# Mutating a minibinder against nicotinate-nucleotide adenylyltransferase

Target, bacterial nicotinate-nucleotide adenylyltransferase: MKVGLYFGSFNPIHIGHLIIANHIAEYSDLDQVWFVVTPHNPFKKKSSLLDNYQRLEMVYRATKDYQRLQPSNIEFNLPQPNYTVNTLVHLQEKYPNYEFALIMEKTT

Starting binder, 89 residues: EVAWRNVKIHRSKNVIELIVKGLNDEDLAIRIFDKLYEAAKDLAEKHGLVILTLSYDEEKGELTLKVVSPNPDVIKKFMRKAIEVAKSQ

Predicted starting complex, target first:
Amino acid sequence: MKVGLYFGSFNPIHIGHLIIANHIAEYSDLDQVWFVVTPHNPFKKKSSLLDNYQRLEMVYRATKDYQRLQPSNIEFNLPQPNYTVNTLVHLQEKYPNYEFALIMEKTT
Amino acid sequence: EVAWRNVKIHRSKNVIELIVKGLNDEDLAIRIFDKLYEAAKDLAEKHGLVILTLSYDEEKGELTLKVVSPNPDVIKKFMRKAIEVAKSQ
Repeated sequence: MKVGLYFGSFNPIHIGHLIIANHIAEYSDLDQVWFVVTPHNPFKKKSSLLDNYQRLEMVYRATKDYQRLQPSNIEFNLPQPNYTVNTLVHLQEKYPNYEFALIMEKTT
Repeated sequence: EVAWRNVKIHRSKNVIELIVKGLNDEDLAIRIFDKLYEAAKDLAEKHGLVILTLSYDEEKGELTLKVVSPNPDVIKKFMRKAIEVAKSQ
């Protein structure tokens, strides 16, 4: 199984994120796109940032009807700060038969 | 030139694949991964979609990267940055 990892705060997820993810799922060799929700540092509050579980829930609601798209909370229980290399190593250990690719796009 | 001896490159218009050799220290491999990830992220911010696949073979001490982008300039710029990163270690 080949999985593309789309990291972001998703505060909240919007149609632009879905358009990119669906395009990648249709036109690449990836079987799945995971929206990896980055956790908020609890010591650095911003008034415009939804909490981690609110952002994850919004990703779930936006993606539940798309078989190739899903949310991921994999970083929620990892030591902070979250470095993408550590998350990737963790995923490879948890899913040794999966191939992971990192999806990077312009931020908005 | 010595850094070139430790790097194999296969490049086309929209794809580059690199093998960085001599990474027998896992901490060094992680630092190189992180620098190359940040370089790819910068290119994505400027030029749009970048897909990075990456694996480390501990037995061989080899880091394999594959970068795909619809923009060929990303491929050229990533190659230059990857060589710089490999030389600095």

The target's site includes helical residues I24, T84, V85 and L88, a strand from E99 to M104, and loop residues D29 and E105 to T107. The binder meets it with helix 2, strand 3 and the loop between them.

Structures and outcomes are computed, not measured, so every verdict on binding is a prediction. Each mutant is made from the running best, initially the starting binder, and compared with it. Mutations always refer to the binder.

## The end of helix 2

Binder E45 hydrogen-bonds to the side chain and backbone of target T107. What does E45Q do?

Result: The mutation is predicted to be tolerated, with no real change, and is not kept. Glutamine makes the same hydrogen bonds, suggesting that they need no charge. Elsewhere, binder I51 gains contact with target I24, and binder I30 loses target V85.

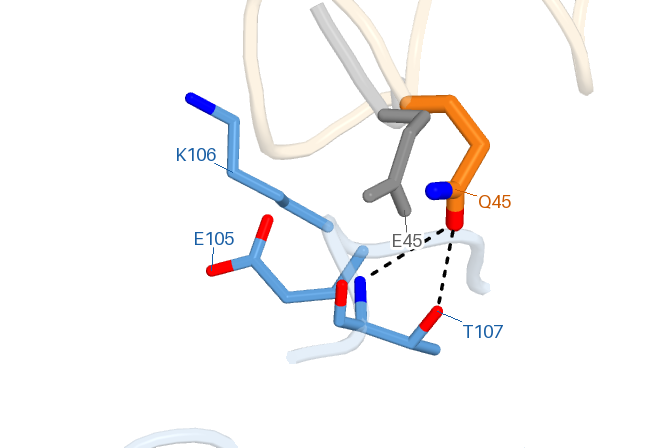
E45Q near target E105, K106 and T107, with the old side chain gray, the new one orange and target residues blue. These views use one predicted model apiece and draw its polar contacts as dashes; the discussion ignores those that don't recur across predictions.

Binder A44 sits against target M104 and E105. How does A44D fare?

Result: It is predicted to be severely damaging, and the binder can no longer be placed reliably. Aspartate probably crowds a tight spot, and its charge may add to the cost.

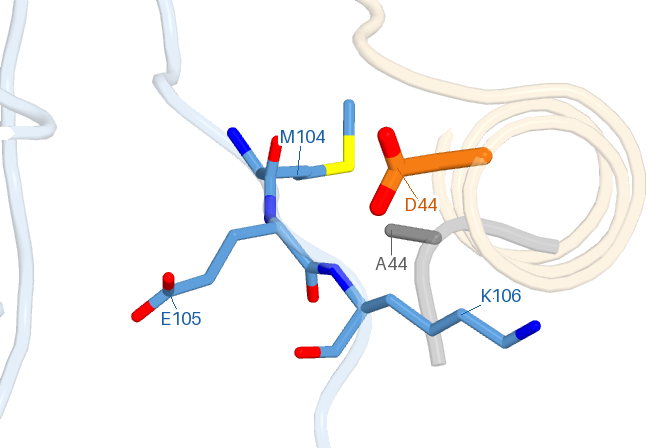
A44D beside target M104, E105 and K106.

## Strand 3 and the preceding loop

Binder S55, on strand 3, has no consistent contact with the target. Does S55K matter?

Result: S55K is predicted to be advantageous and enters the running best. Lysine makes no lasting contact either, so the contacts do not explain the gain.

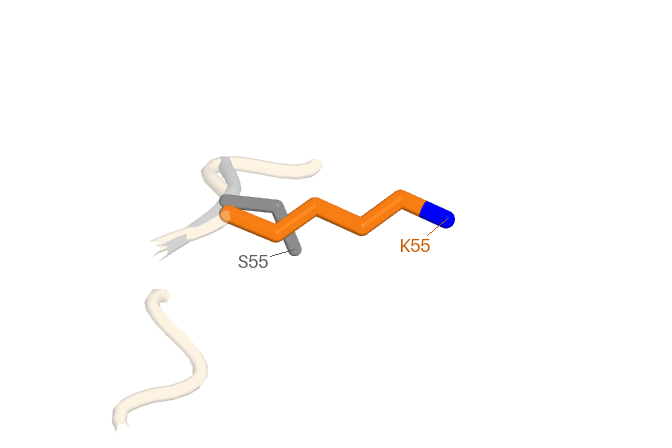
S55K, with no target residue close enough to draw.

In the binder's loop, L49 touches target I24 and hydrogen-bonds through its backbone to E105. Binder V50 pairs its backbone with target M104 and also rests against it. What follows from L49I/V50A?

Result: The pair is predicted to be highly damaging. I49 still touches I24 but loses the bond to E105, while A50 keeps only the backbone pairing. Binder E45 also loses its hold on target T107. The loop may have shifted, though neither mutation can be blamed alone.

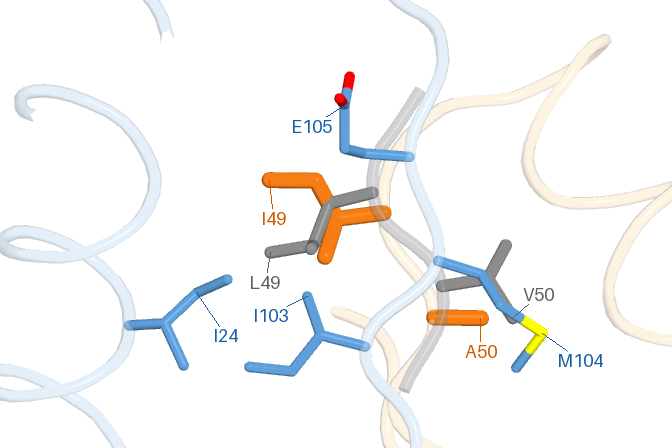
L49I/V50A with target I24, I103, M104 and E105.

## The face of helix 2

Binder Y37 lies across target T84, L102 and M104. What is the effect of Y37H?

Result: This mutation is predicted to be advantageous, and the running best now carries S55K/Y37H. Histidine touches the same residues. Its smaller, polar ring may fit better between the threonine and the nonpolar side chains.

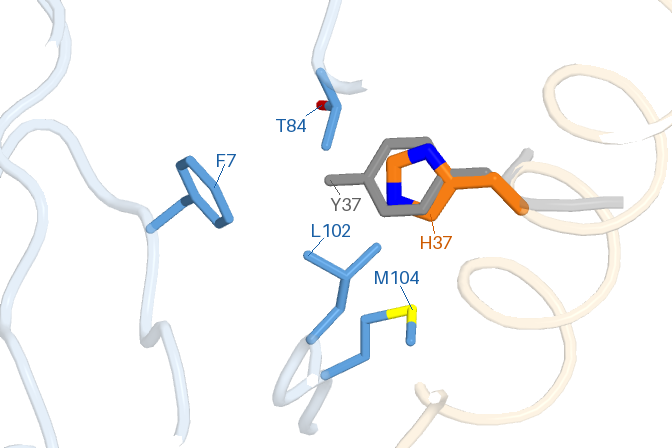
Y37H among target F7, T84, L102 and M104.

Binder K41 leans on target M104. What happens when K41E reverses its charge?

Result: The reversal is predicted to be damaging. Glutamate still touches M104, so no lost partner accounts for this. Lysine's longer hydrocarbon stretch may cover methionine better, or negative charge may be unwelcome here.

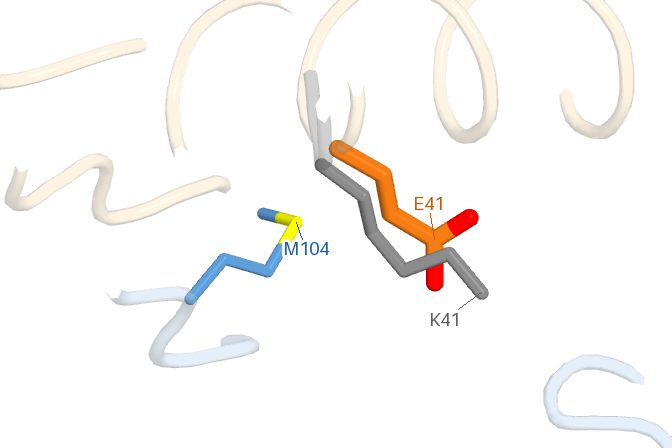
K41E next to target M104.

Binder F33 contacts target V85, L88 and L102. How does F33I compare?

Result: F33I is predicted to be damaging. Isoleucine reaches only V85, suggesting that this hydrophobic patch needs the span of the ring.

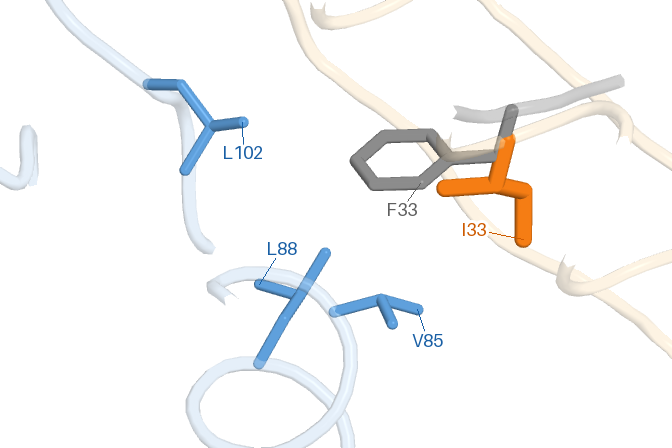
F33I facing target V85, L88 and L102.

## Where strand 3 and helix 2 meet the target

Binder L54, on strand 3, rests against target L88. What comes of L54Y?

Result: Tyrosine is predicted to be tolerated, but brings no gain and is not kept. It only grazes target L88, Q92 and F100, so the extra bulk apparently finds no pocket to fill.

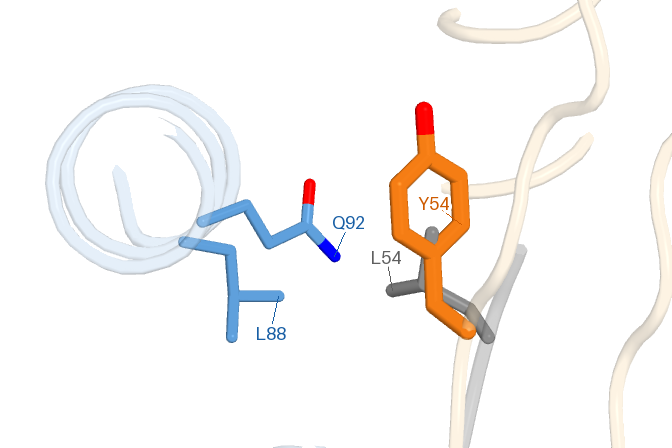
L54Y near target L88 and Q92.

Binder L49 meets target I24 and E105, while binder L52 pairs its backbone with target L102 and nestles against L102 and M104. What does L49K/L52D do?

Result: The double mutant is predicted to be very damaging, and no dependable binding arrangement emerges. Placing charges against nonpolar surfaces is a likely cause, although the two mutations cannot be separated.

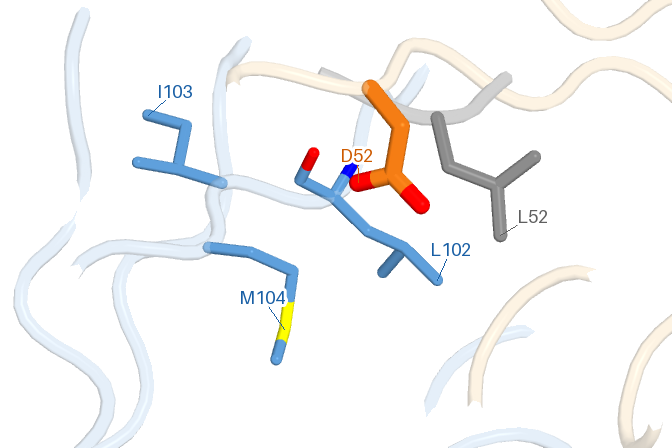
The L52D mutation of this pair, with target L102, I103 and M104.

Back on helix 2, binder A44 adjoins target M104 and E105. How does A44R fare?

Result: Arginine is predicted to be severely damaging, leaving the binder's placement uncertain. Both charges have now fared badly here, which points to a lack of room more than to the sign of the charge.

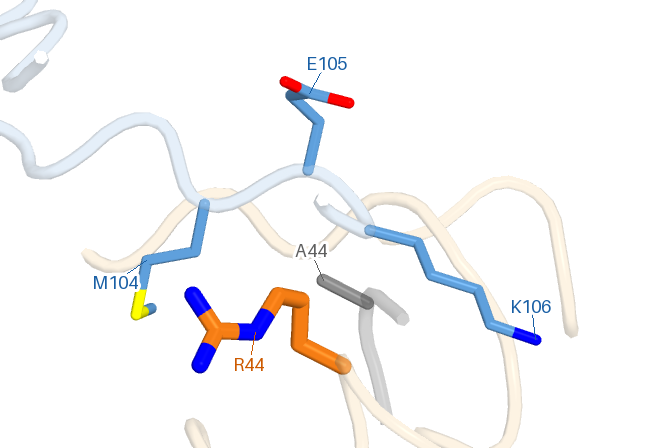
A44R beside target M104, E105 and K106.

Binder H37 touches target T84, L102 and M104. What changes with H37V?

Result: Valine is predicted to be damaging. It keeps T84 and L102 but misses M104. Binder F33 also loses target L102, and binder V50 no longer rests against M104. A short, branched side chain seems unable to support this cluster as a ring does.

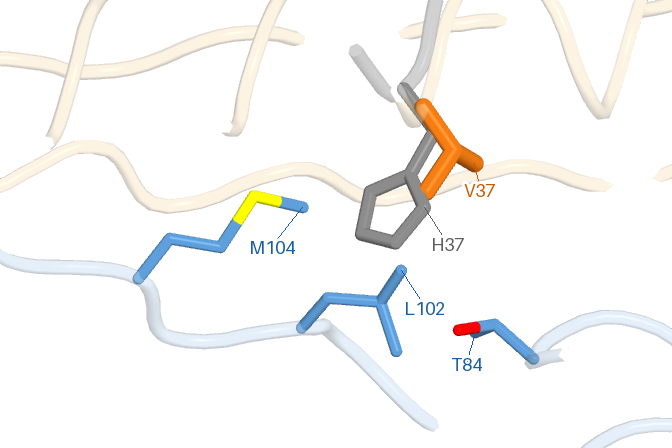
H37V with target T84, L102 and M104.

## The margins of the interface

Binder K46, on helix 2, only brushes target K106, and binder L54 contacts target L88. What is the effect of K46E/L54P?

Result: Together they are predicted to be strongly advantageous, and both join the running best. E46 still just brushes K106, and P54 lightly touches L88 and F100. Glutamate may relieve repulsion from the target's lysine, and proline may stiffen the strand's backbone. These faint contacts do not show which matters more.

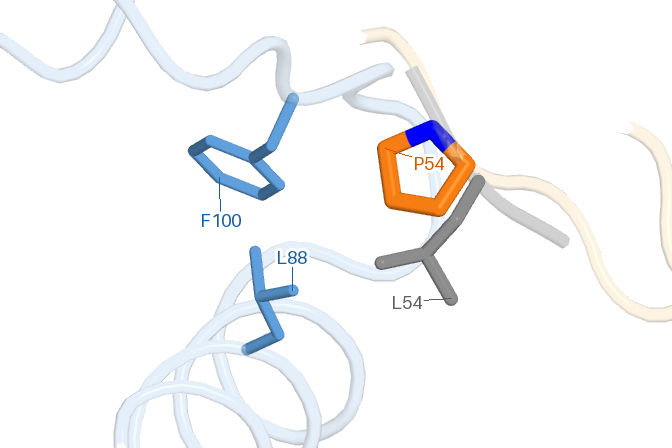
The L54P mutation of this pair, with target L88 and F100.

Binder P54 now skims target L88 and F100. What does P54A do?

Result: The swap is predicted to be damaging. Alanine only grazes target Q92, and neighboring binder T53 loses target E99. With E46 unchanged, this suggests that proline contributes something of its own, perhaps by fixing the backbone's shape.

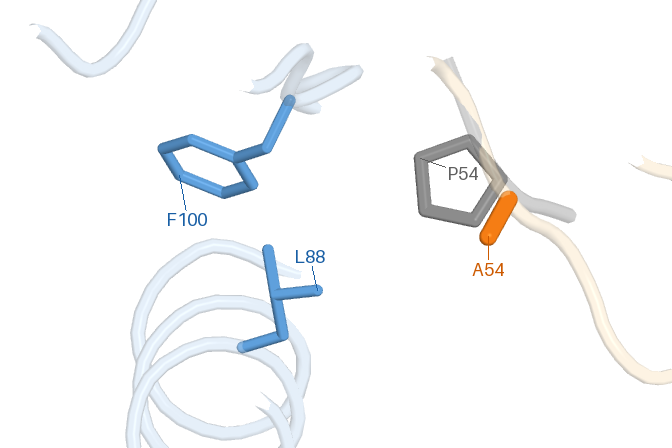
P54A near target L88 and F100.

Binder I30, early in helix 2, touches target V85. How does I30K compare?

Result: Lysine is predicted to be tolerated, and the running best is unchanged. It keeps the contact with V85, plausibly through its hydrocarbon stretch, with the charged tip left in water.

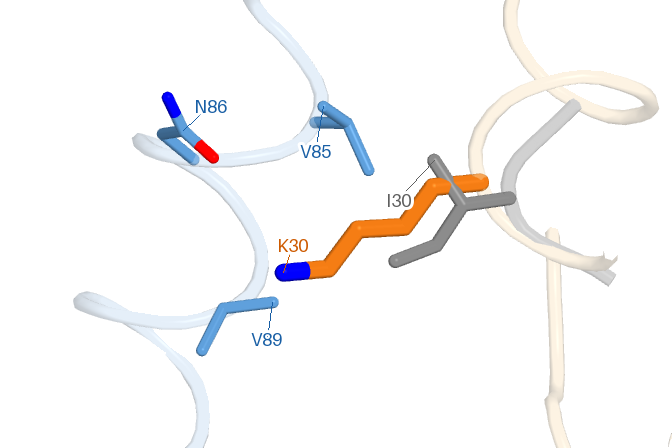
I30K near target V85, N86 and V89.

Binder I51, on strand 3, makes glancing contact with target I24, A101, L102 and I103. What follows from I51L?

Result: The mutation is predicted to be tolerated, with no clear benefit, and is not carried forward. Leucine settles against I103, so these similarly sized nonpolar side chains seem interchangeable here.

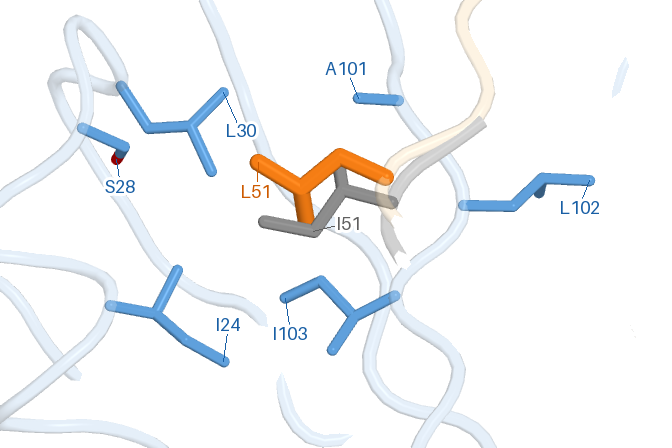
I51L with target I24, S28, L30, A101, L102 and I103.

## Helix 2 opposite target M104 and E105

Binder A44 lies against target M104 and E105. What happens with the uncharged A44V?

Result: Valine is predicted to be highly damaging. It still touches both residues, but the surroundings rearrange. Binder G48 gains a backbone hydrogen bond to target K106, binder L49 presses against E105, and binder T53 reaches A101. Meanwhile, the hydrogen bonds from E45 to the T107 backbone and from L49 to E105 disappear, as does the packing of V50 against M104. As with aspartate and arginine, excess size is the likely problem.

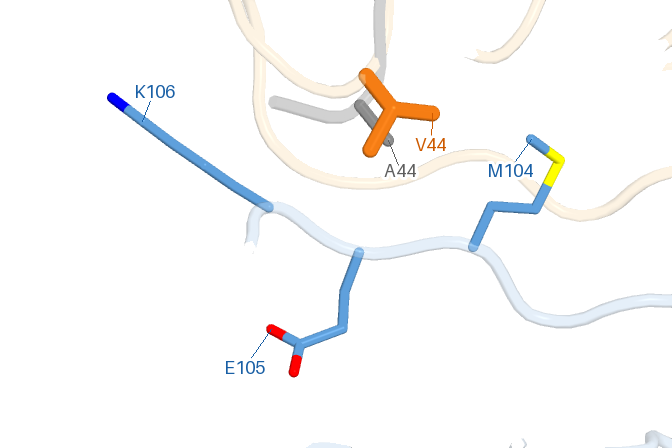
A44V beside target M104, E105 and K106.

## What this target wants from a binder

The overall best design carries Y37H/K46E/L54P/S55K. It is predicted to bind far better than the starting binder, and its interface is modeled with confidence.

Final binder: EVAWRNVKIHRSKNVIELIVKGLNDEDLAIRIFDKLHEAAKDLAEEHGLVILTPKYDEEKGELTLKVVSPNPDVIKKFMRKAIEVAKSQ

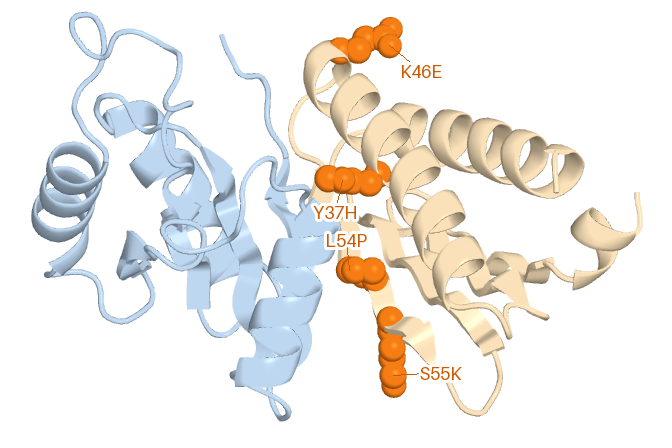
The final complex, with the target pale blue, the binder pale orange and the side chains that differ from the start as orange spheres.

The predictions favor an interface centered on target L102 and M104. Binder V50 and L52 pair with this strand through their backbones and cover it with nonpolar side chains, while L49 meets target I24 and bonds to E105. These positions were tested only in double mutants, but the results favor leaving them intact.

On binder helix 2, the predictions favor a broad hydrophobic ring at 33, histidine over tyrosine or valine at 37, lysine over glutamate at 41, and alanine at 44. At 45, either glutamate or glutamine can hydrogen-bond to target T107. At the margins, E46 with P54 is favored, as is K55 for reasons the contacts leave open, while 30 and 51 accept the substitutes tried.

The changes to avoid, by these predictions, are larger side chains at 44, smaller aliphatic ones at 33 or 37, alanine in place of P54, and charges introduced together at 49 and 52.